User: The target is a tyrosine-protein phosphatase domain-containing protein from Sauria.

Target sequence: LPHGPSAPEMQQELKEVGKEQSKVEAELPANVSKNRYPHVLPYDHSRVRLSQLGEEPHSDYINANFIPGYSSPREFIVTQGPLKKTIEDFWRLVWEQGVCTVIMLTVGMENGRVLCDHYWPSESSPVTYGNLRVDLLSQSSADEWTLRAFKLWHETLREERRVSHLHYTAWPDHGIPES

Starting binder: MKEKLRKEEVIQVLNALAAAFLYQGDEGRAKAFRDNLREELRALREEGLIDLSDEEIDEVAREYEKRLEKLKKIYR

Modelled complex:
């Protein structure tokens, strides 16, 4: 069983402190355009930090945060559907965090609106995102799922990894309720 | 060449889905997914995405139910 407090106990402690629920990094002017939705932002305390790109300020920001899983309190990363300007940041996140499996729960378009940019290579020709070359190795589809296998090659480190991508296509894209 | 998920990978995907449903506050969807999971896994097998026996499908579904209940306490 995981050690540490449950999520409700952690949230109650944060309410008592107040400032630990901050979203300062997400709201910085340099990062505002990196967020798909202005009201869906990561808290500073759980955001996933990218390695800074040389001396580029604010290059450590991505709209992503750790969440608890069955085995540990930071077992999974949730992130928005990548934007055109953040696709390179997304793949950098995948590499730096050692992500082996990506689960995509949104379709690319609904009601004529783009809900997620096409951030992966859909053909056998590889695509390079920053320092990472991504090859689609295989793809299998069913009614509600598409399973993809990718090979990642880091141009500078000259290292290779495999990443599984599962796209659940039956998920309602605009169904986040407001209570 | 067809890509398939192994049993361990299926369990990890299901763990992630449970966490995602609960993180979004969508306990109803987590419950609905639990109730239909055996049928969903059989459909995935028919389409060639998994290669699990009926016994393994039942084992995976029971494991999801157990883990979802624990995870609900964590997210409460």

All structures and binding effects discussed here are computed, not measured.

What does Arg29→Val/Tyr75→Leu do to the binder?

Model: It is predicted to bind much worse. In helix 2, Arg29 lies against the target's Trp171 and Pro172, while the shorter valine reaches only Trp171. In helix 3, leucine still touches target Pro68 but lacks the hydroxyl to keep Tyr75's hydrogen bond to that backbone. The binder shifts, and either loss could be responsible.

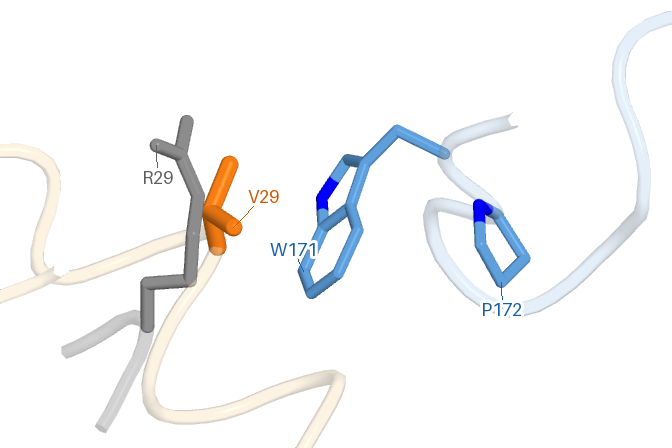
Arg29→Val beside Trp171 and Pro172, with the old side chain gray, the new one orange and target residues blue. Throughout, dashed lines are the polar contacts of just the one model drawn; the description keeps to bonds found in a majority of the models.

User: What about Leu5→Phe/Glu40→Asp/Lys70→Arg?

Model: This mutant is computed to be unfavorable. Positions 5, in the opening loop, and 70, in helix 3, keep their target partners: Leu147 and Leu166, and Tyr70, respectively. In helix 2, Glu40 already sits near the target's negative Glu144, and aspartate is close to Asp143 as well. Added repulsion may contribute, though the binder also moves.

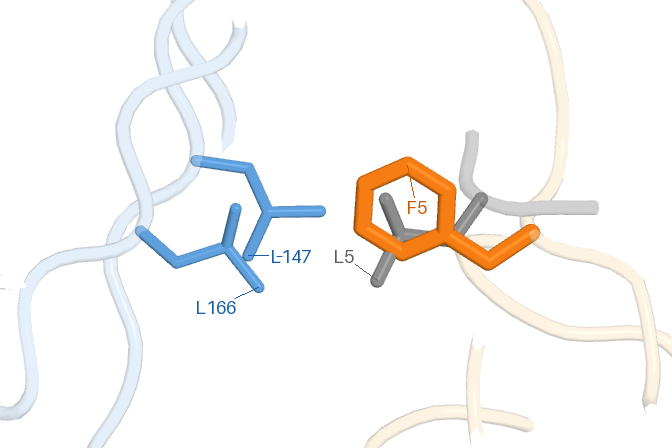
Leu5→Phe with target Leu147 and Leu166.

User: And Glu3→Lys/Arg29→Gln?

Model: Predicted binding is reduced. The binder's Glu3 hydrogen-bonds to target Ser138 and, through backbone, Ser140, whereas lysine only grazes Leu147 and Ser164. Gln29 keeps Pro172 but loses Trp171. As the binder shifts, its Tyr23 also loses a hydrogen bond to target Asn65.

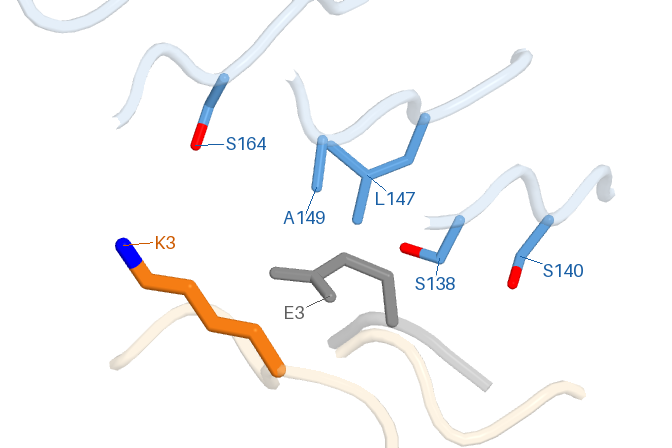
Glu3→Lys among target Ser138, Ser140, Leu147, Ala149 and Ser164.

User: How does Met1→Ile/Glu3→Lys/Leu49→Phe fare?

Model: It is expected to hurt badly, and no reliable complex is modelled. In the parent sequence, Met1 hardly reaches the target, and Leu49, in the loop after helix 2, rests against target Ser140 and Ala142. A rigid ring might fit poorly there, but Glu3 is replaced too, so the cause is unclear.

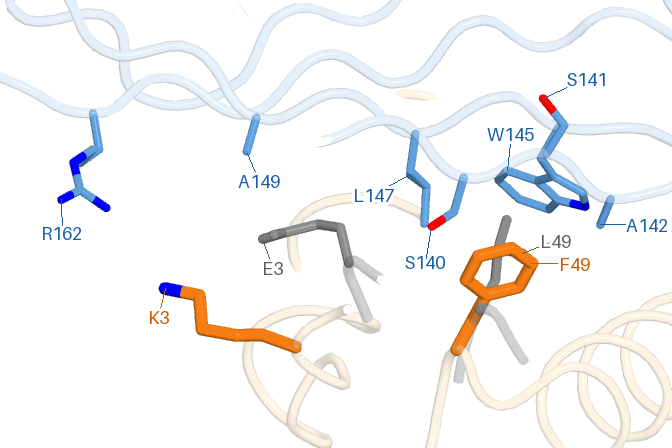
Leu49→Phe and Glu3→Lys near target Ser140, Ala142, Trp145 and Leu147.

User: What happens with Met1→Tyr/Phe21→Tyr/Leu49→Trp?

Model: Predicted binding is sharply reduced. Tyr1 finds no lasting partner, and position 21 in helix 1 trades the target's Trp171 for Leu105. Trp49 spreads along the target from Ser140 to Leu147, but the binder is displaced and Glu3 loses its hydrogen bonds. A wider contact at one position need not mean a better overall fit.

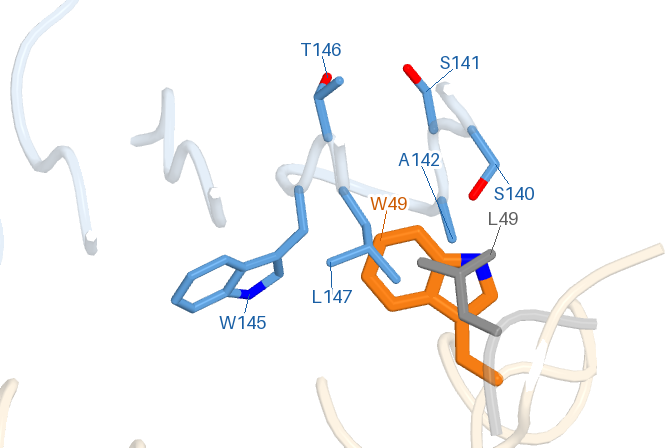
Leu49→Trp with target Ser140, Ala142, Trp145 and Leu147.

User: What is the effect of Glu47→Phe/Tyr75→Arg?

Model: It is computed to be highly unfavorable, with no dependable placement for the binder. Glu47 in helix 2 normally touches target Ala142. Arginine at 75 replaces the ring lying against target Pro68 with a flexible, charged chain, which plausibly suits proline less well.

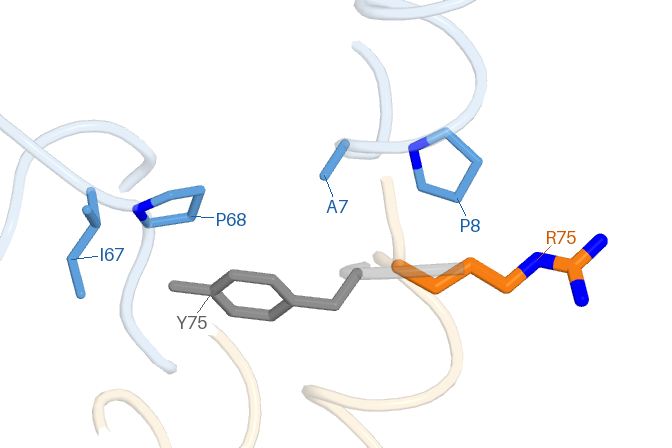
Tyr75→Arg, laid onto the parent's pose, near target Ile67 and Pro68.

User: And Leu49→Ile/Ile74→Thr/Tyr75→Leu?

Model: This mutant is predicted to bind far worse. Ile49 keeps target Ser140 but loses Ala142. Ile74 and Tyr75 both cover target Pro68, which the smaller threonine and leucine merely brush, and the hydrogen bond there disappears. Loosening both sites may explain why the binder settles differently.

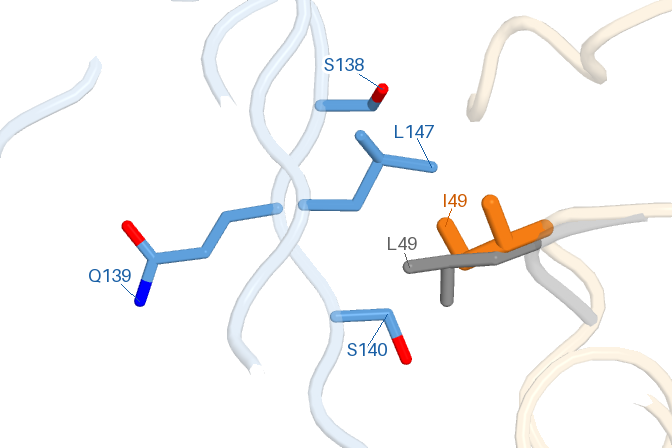
Leu49→Ile, with the old binder laid onto the new pose, near target Ser138, Ser140 and Leu147.

User: What does Lys70→Tyr/Tyr75→Ile give?

Model: A large drop in predicted binding. The binder's new Tyr70 still meets the target's own Tyr70, but Ile75 has no stable contact. The binder shifts, and its Tyr23 lets go of target Asn65. The lost grip on Pro68 is the likelier cause, though it isn't isolated.

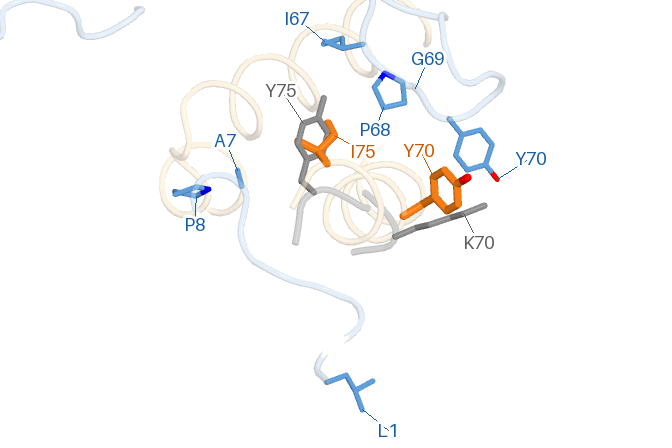
Tyr75→Ile and Lys70→Tyr beside target Pro68, Gly69 and Tyr70.

User: How about Arg67→Phe/Tyr75→Arg?

Model: The pair is expected to hurt greatly, and the binder's position becomes uncertain. Arg67 in helix 3 normally leans on target Tyr70, so this helix changes at two contact points. Both mutants carrying Arg75 lack a reliable complex, which casts suspicion on that mutation.

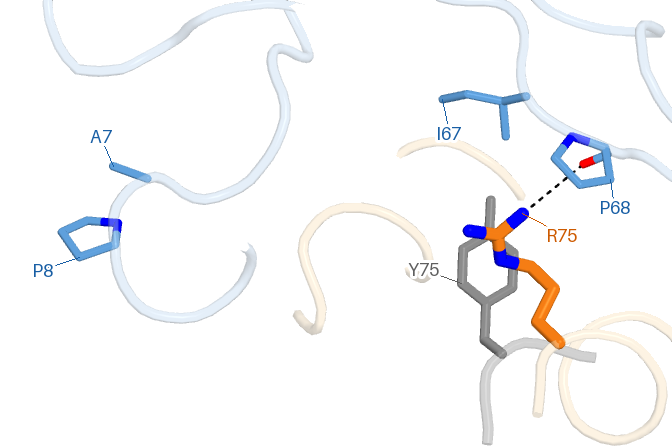
Tyr75→Arg near target Ala7, Pro8, Ile67 and Pro68.

User: What about Ala20→Asn/Glu40→Lys?

Model: Predicted binding is improved, and this becomes the parent sequence. Lys40 turns a like-charge encounter with target Glu144 into a salt bridge. In helix 1, Ala20 just reaches target Leu105, and asparagine adds light contact with Ile67 and Val78. Charge reversal is the more persuasive explanation and fits the earlier Asp40 result, but the mutations come together.

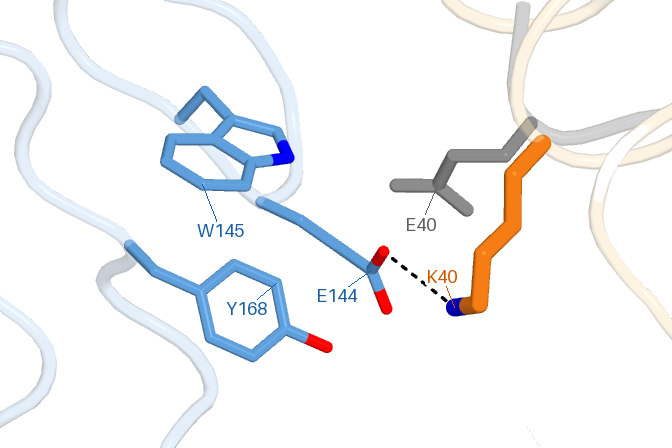
Glu40→Lys with target Glu144, Trp145 and Tyr168.

User: From that parent, what does Leu49→Lys/Tyr75→Phe do?

Model: It is computed to be very unfavorable, and no trustworthy complex emerges. Leu49 now sits among target Ala142, Trp145 and Leu147, a nonpolar patch ill suited to a charge. Phenylalanine keeps the ring at 75 but cannot hydrogen-bond to target Pro68. Either could account for the drop.

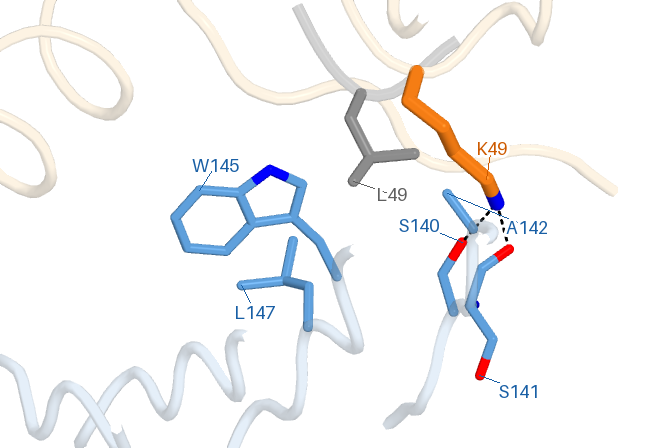
Leu49→Lys among target Ala142, Trp145 and Leu147.

User: And Asn20→Lys/Leu49→Glu/Tyr75→Val?

Model: Predicted binding is greatly reduced, again without a credible arrangement. Positions 20 and 49 would both bring charges to largely hydrophobic target surfaces, and valine lacks Tyr75's ring and hydroxyl. Neither charge has fared well at 49, though always alongside a change at 75.

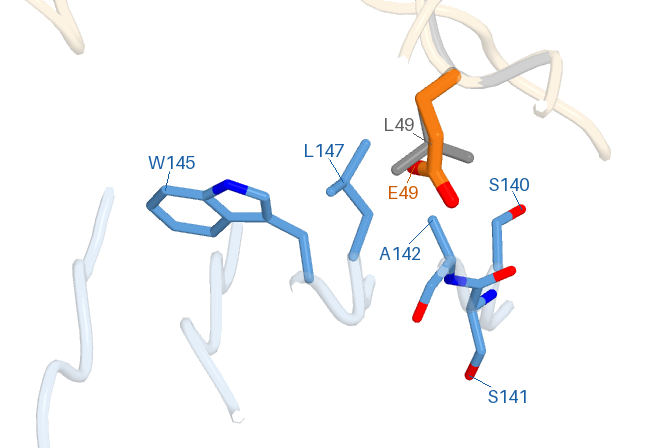
Leu49→Glu, laid onto the parent's pose, near target Ala142, Trp145 and Leu147.

User: How does Gln12→Lys/Val13→Ala/Leu44→Met fare?

Model: It is predicted to bind better, and all three mutations are kept. In helix 1, Gln12 only skims target Glu75 and Phe76, while lysine lies against both and forms a salt bridge with Glu75. Ala13 touches target Ile103 and Leu166 more lightly than valine, and the binder's Leu17 gains Ile103. Met44 in helix 2 retains target Trp145. The new charge pair may help, but none of the three can be credited alone.

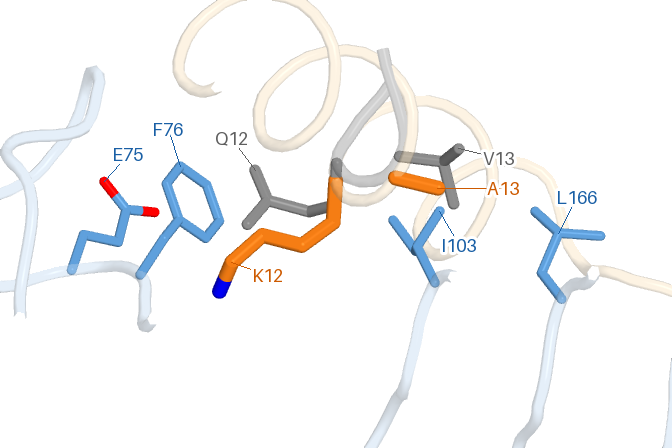
Gln12→Lys and Val13→Ala with target Glu75, Phe76, Ile103 and Leu166.

User: What happens with Ala13→Gly/Ala16→Ile?

Model: This is expected to hurt severely, so the parent sequence stays. Gly13 loses its slight contact with target Leu166. Ile16 reaches target Thr101 and Ile103 as well as alanine's partner Phe76, but the binder's Lys12 comes off Phe76. Glycine may destabilize helix 1, or isoleucine may crowd a close fit.

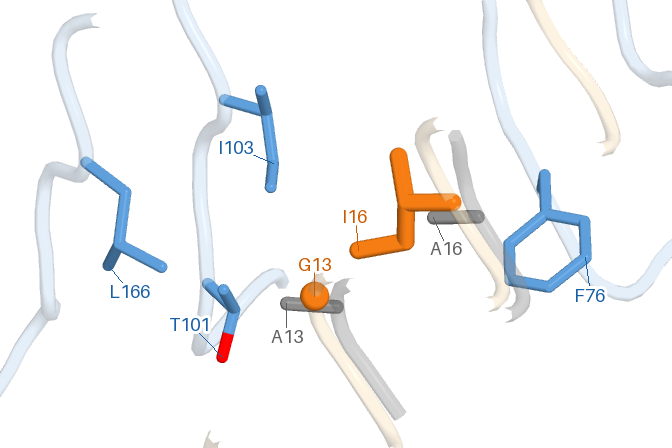
Ala16→Ile and Ala13→Gly with target Phe76, Thr101, Ile103 and Leu166.

User: What about Ala43→Glu/Glu47→Ala?

Model: The pair is computed to be favorable and is carried forward. Ala47 keeps target Ala142 but gives up glutamate's hydrogen bond to the Asp143 backbone. Position 43, previously without a consistent contact, now puts a negative charge near target Asp143 and Glu144. These local changes don't explain the gain. It may come from elsewhere: the binder's Lys40 adds a hydrogen bond to target Tyr168, and Leu49 gains Ser140 and Ser141.

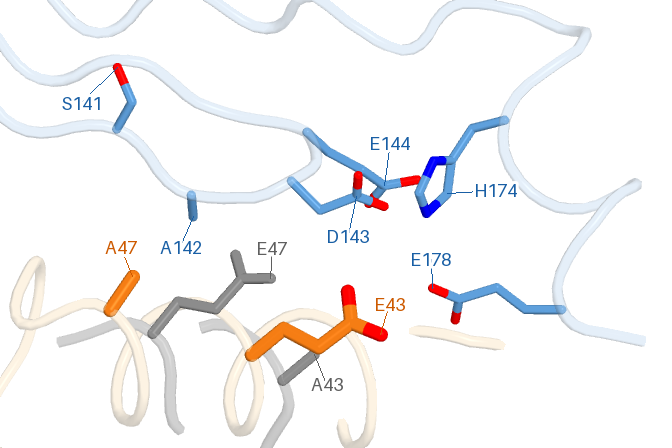
Glu47→Ala and Ala43→Glu beside target Ala142, Asp143 and Glu144.

User: Which design is best overall?

Model: That last mutant, which is predicted to bind far better than the start, with a confidently modelled interface. It carries Gln12→Lys/Val13→Ala/Ala20→Asn/Glu40→Lys/Ala43→Glu/Leu44→Met/Glu47→Ala.

Final binder: MKEKLRKEEVIKALNALAANFLYQGDEGRAKAFRDNLREKLREMREAGLIDLSDEEIDEVAREYEKRLEKLKKIYR

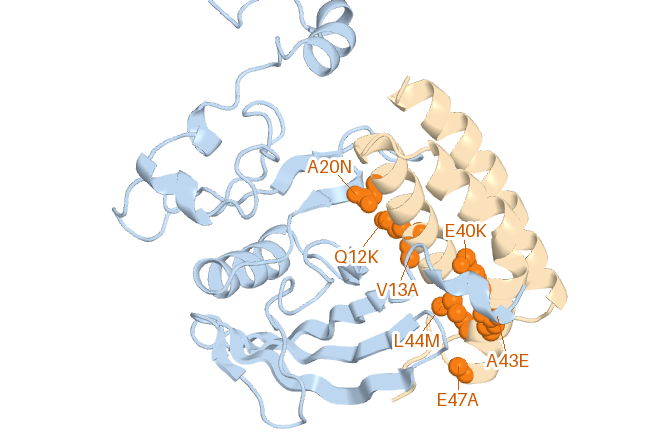
The final complex, with the target pale blue, the binder pale orange and side chains that differ from the start as orange spheres.

User: What does this target want from a binder?

Model: The predictions favor a mostly nonpolar helix 1 across the target's strands. Small residues at binder positions 13 and 16 meet Ile103 and Phe76, Leu17 covers Ile103, Leu105 and Trp145, and Tyr23 hydrogen-bonds to Asn65. Lys12 rests on Phe76, although its salt bridge is not evident in the final model. Nearby, the binder's Leu5 meets Leu147 and Leu166, and Phe21 and the long Arg29 meet Trp171.

At the target's acidic loop, they favor a positive side chain at 40, facing Glu144, though Glu43 is tolerated close by. The binder's Phe33, Met44 and Leu49 supply hydrophobic contact around target Trp145. In helix 3, they favor Ile74 and Tyr75 on target Pro68, with tyrosine providing both a ring and a hydrogen bond, and long side chains at 67 and 70 against target Tyr70.

The predictions argue against replacing Tyr75 or Leu49, since every mutant doing so is computed to bind far worse. They also disfavor an acid at 40, a shorter residue at 29, lysine at 3, and glycine at 13 combined with bulk at 16. Each of these preferences is inferred from mutations made in combination.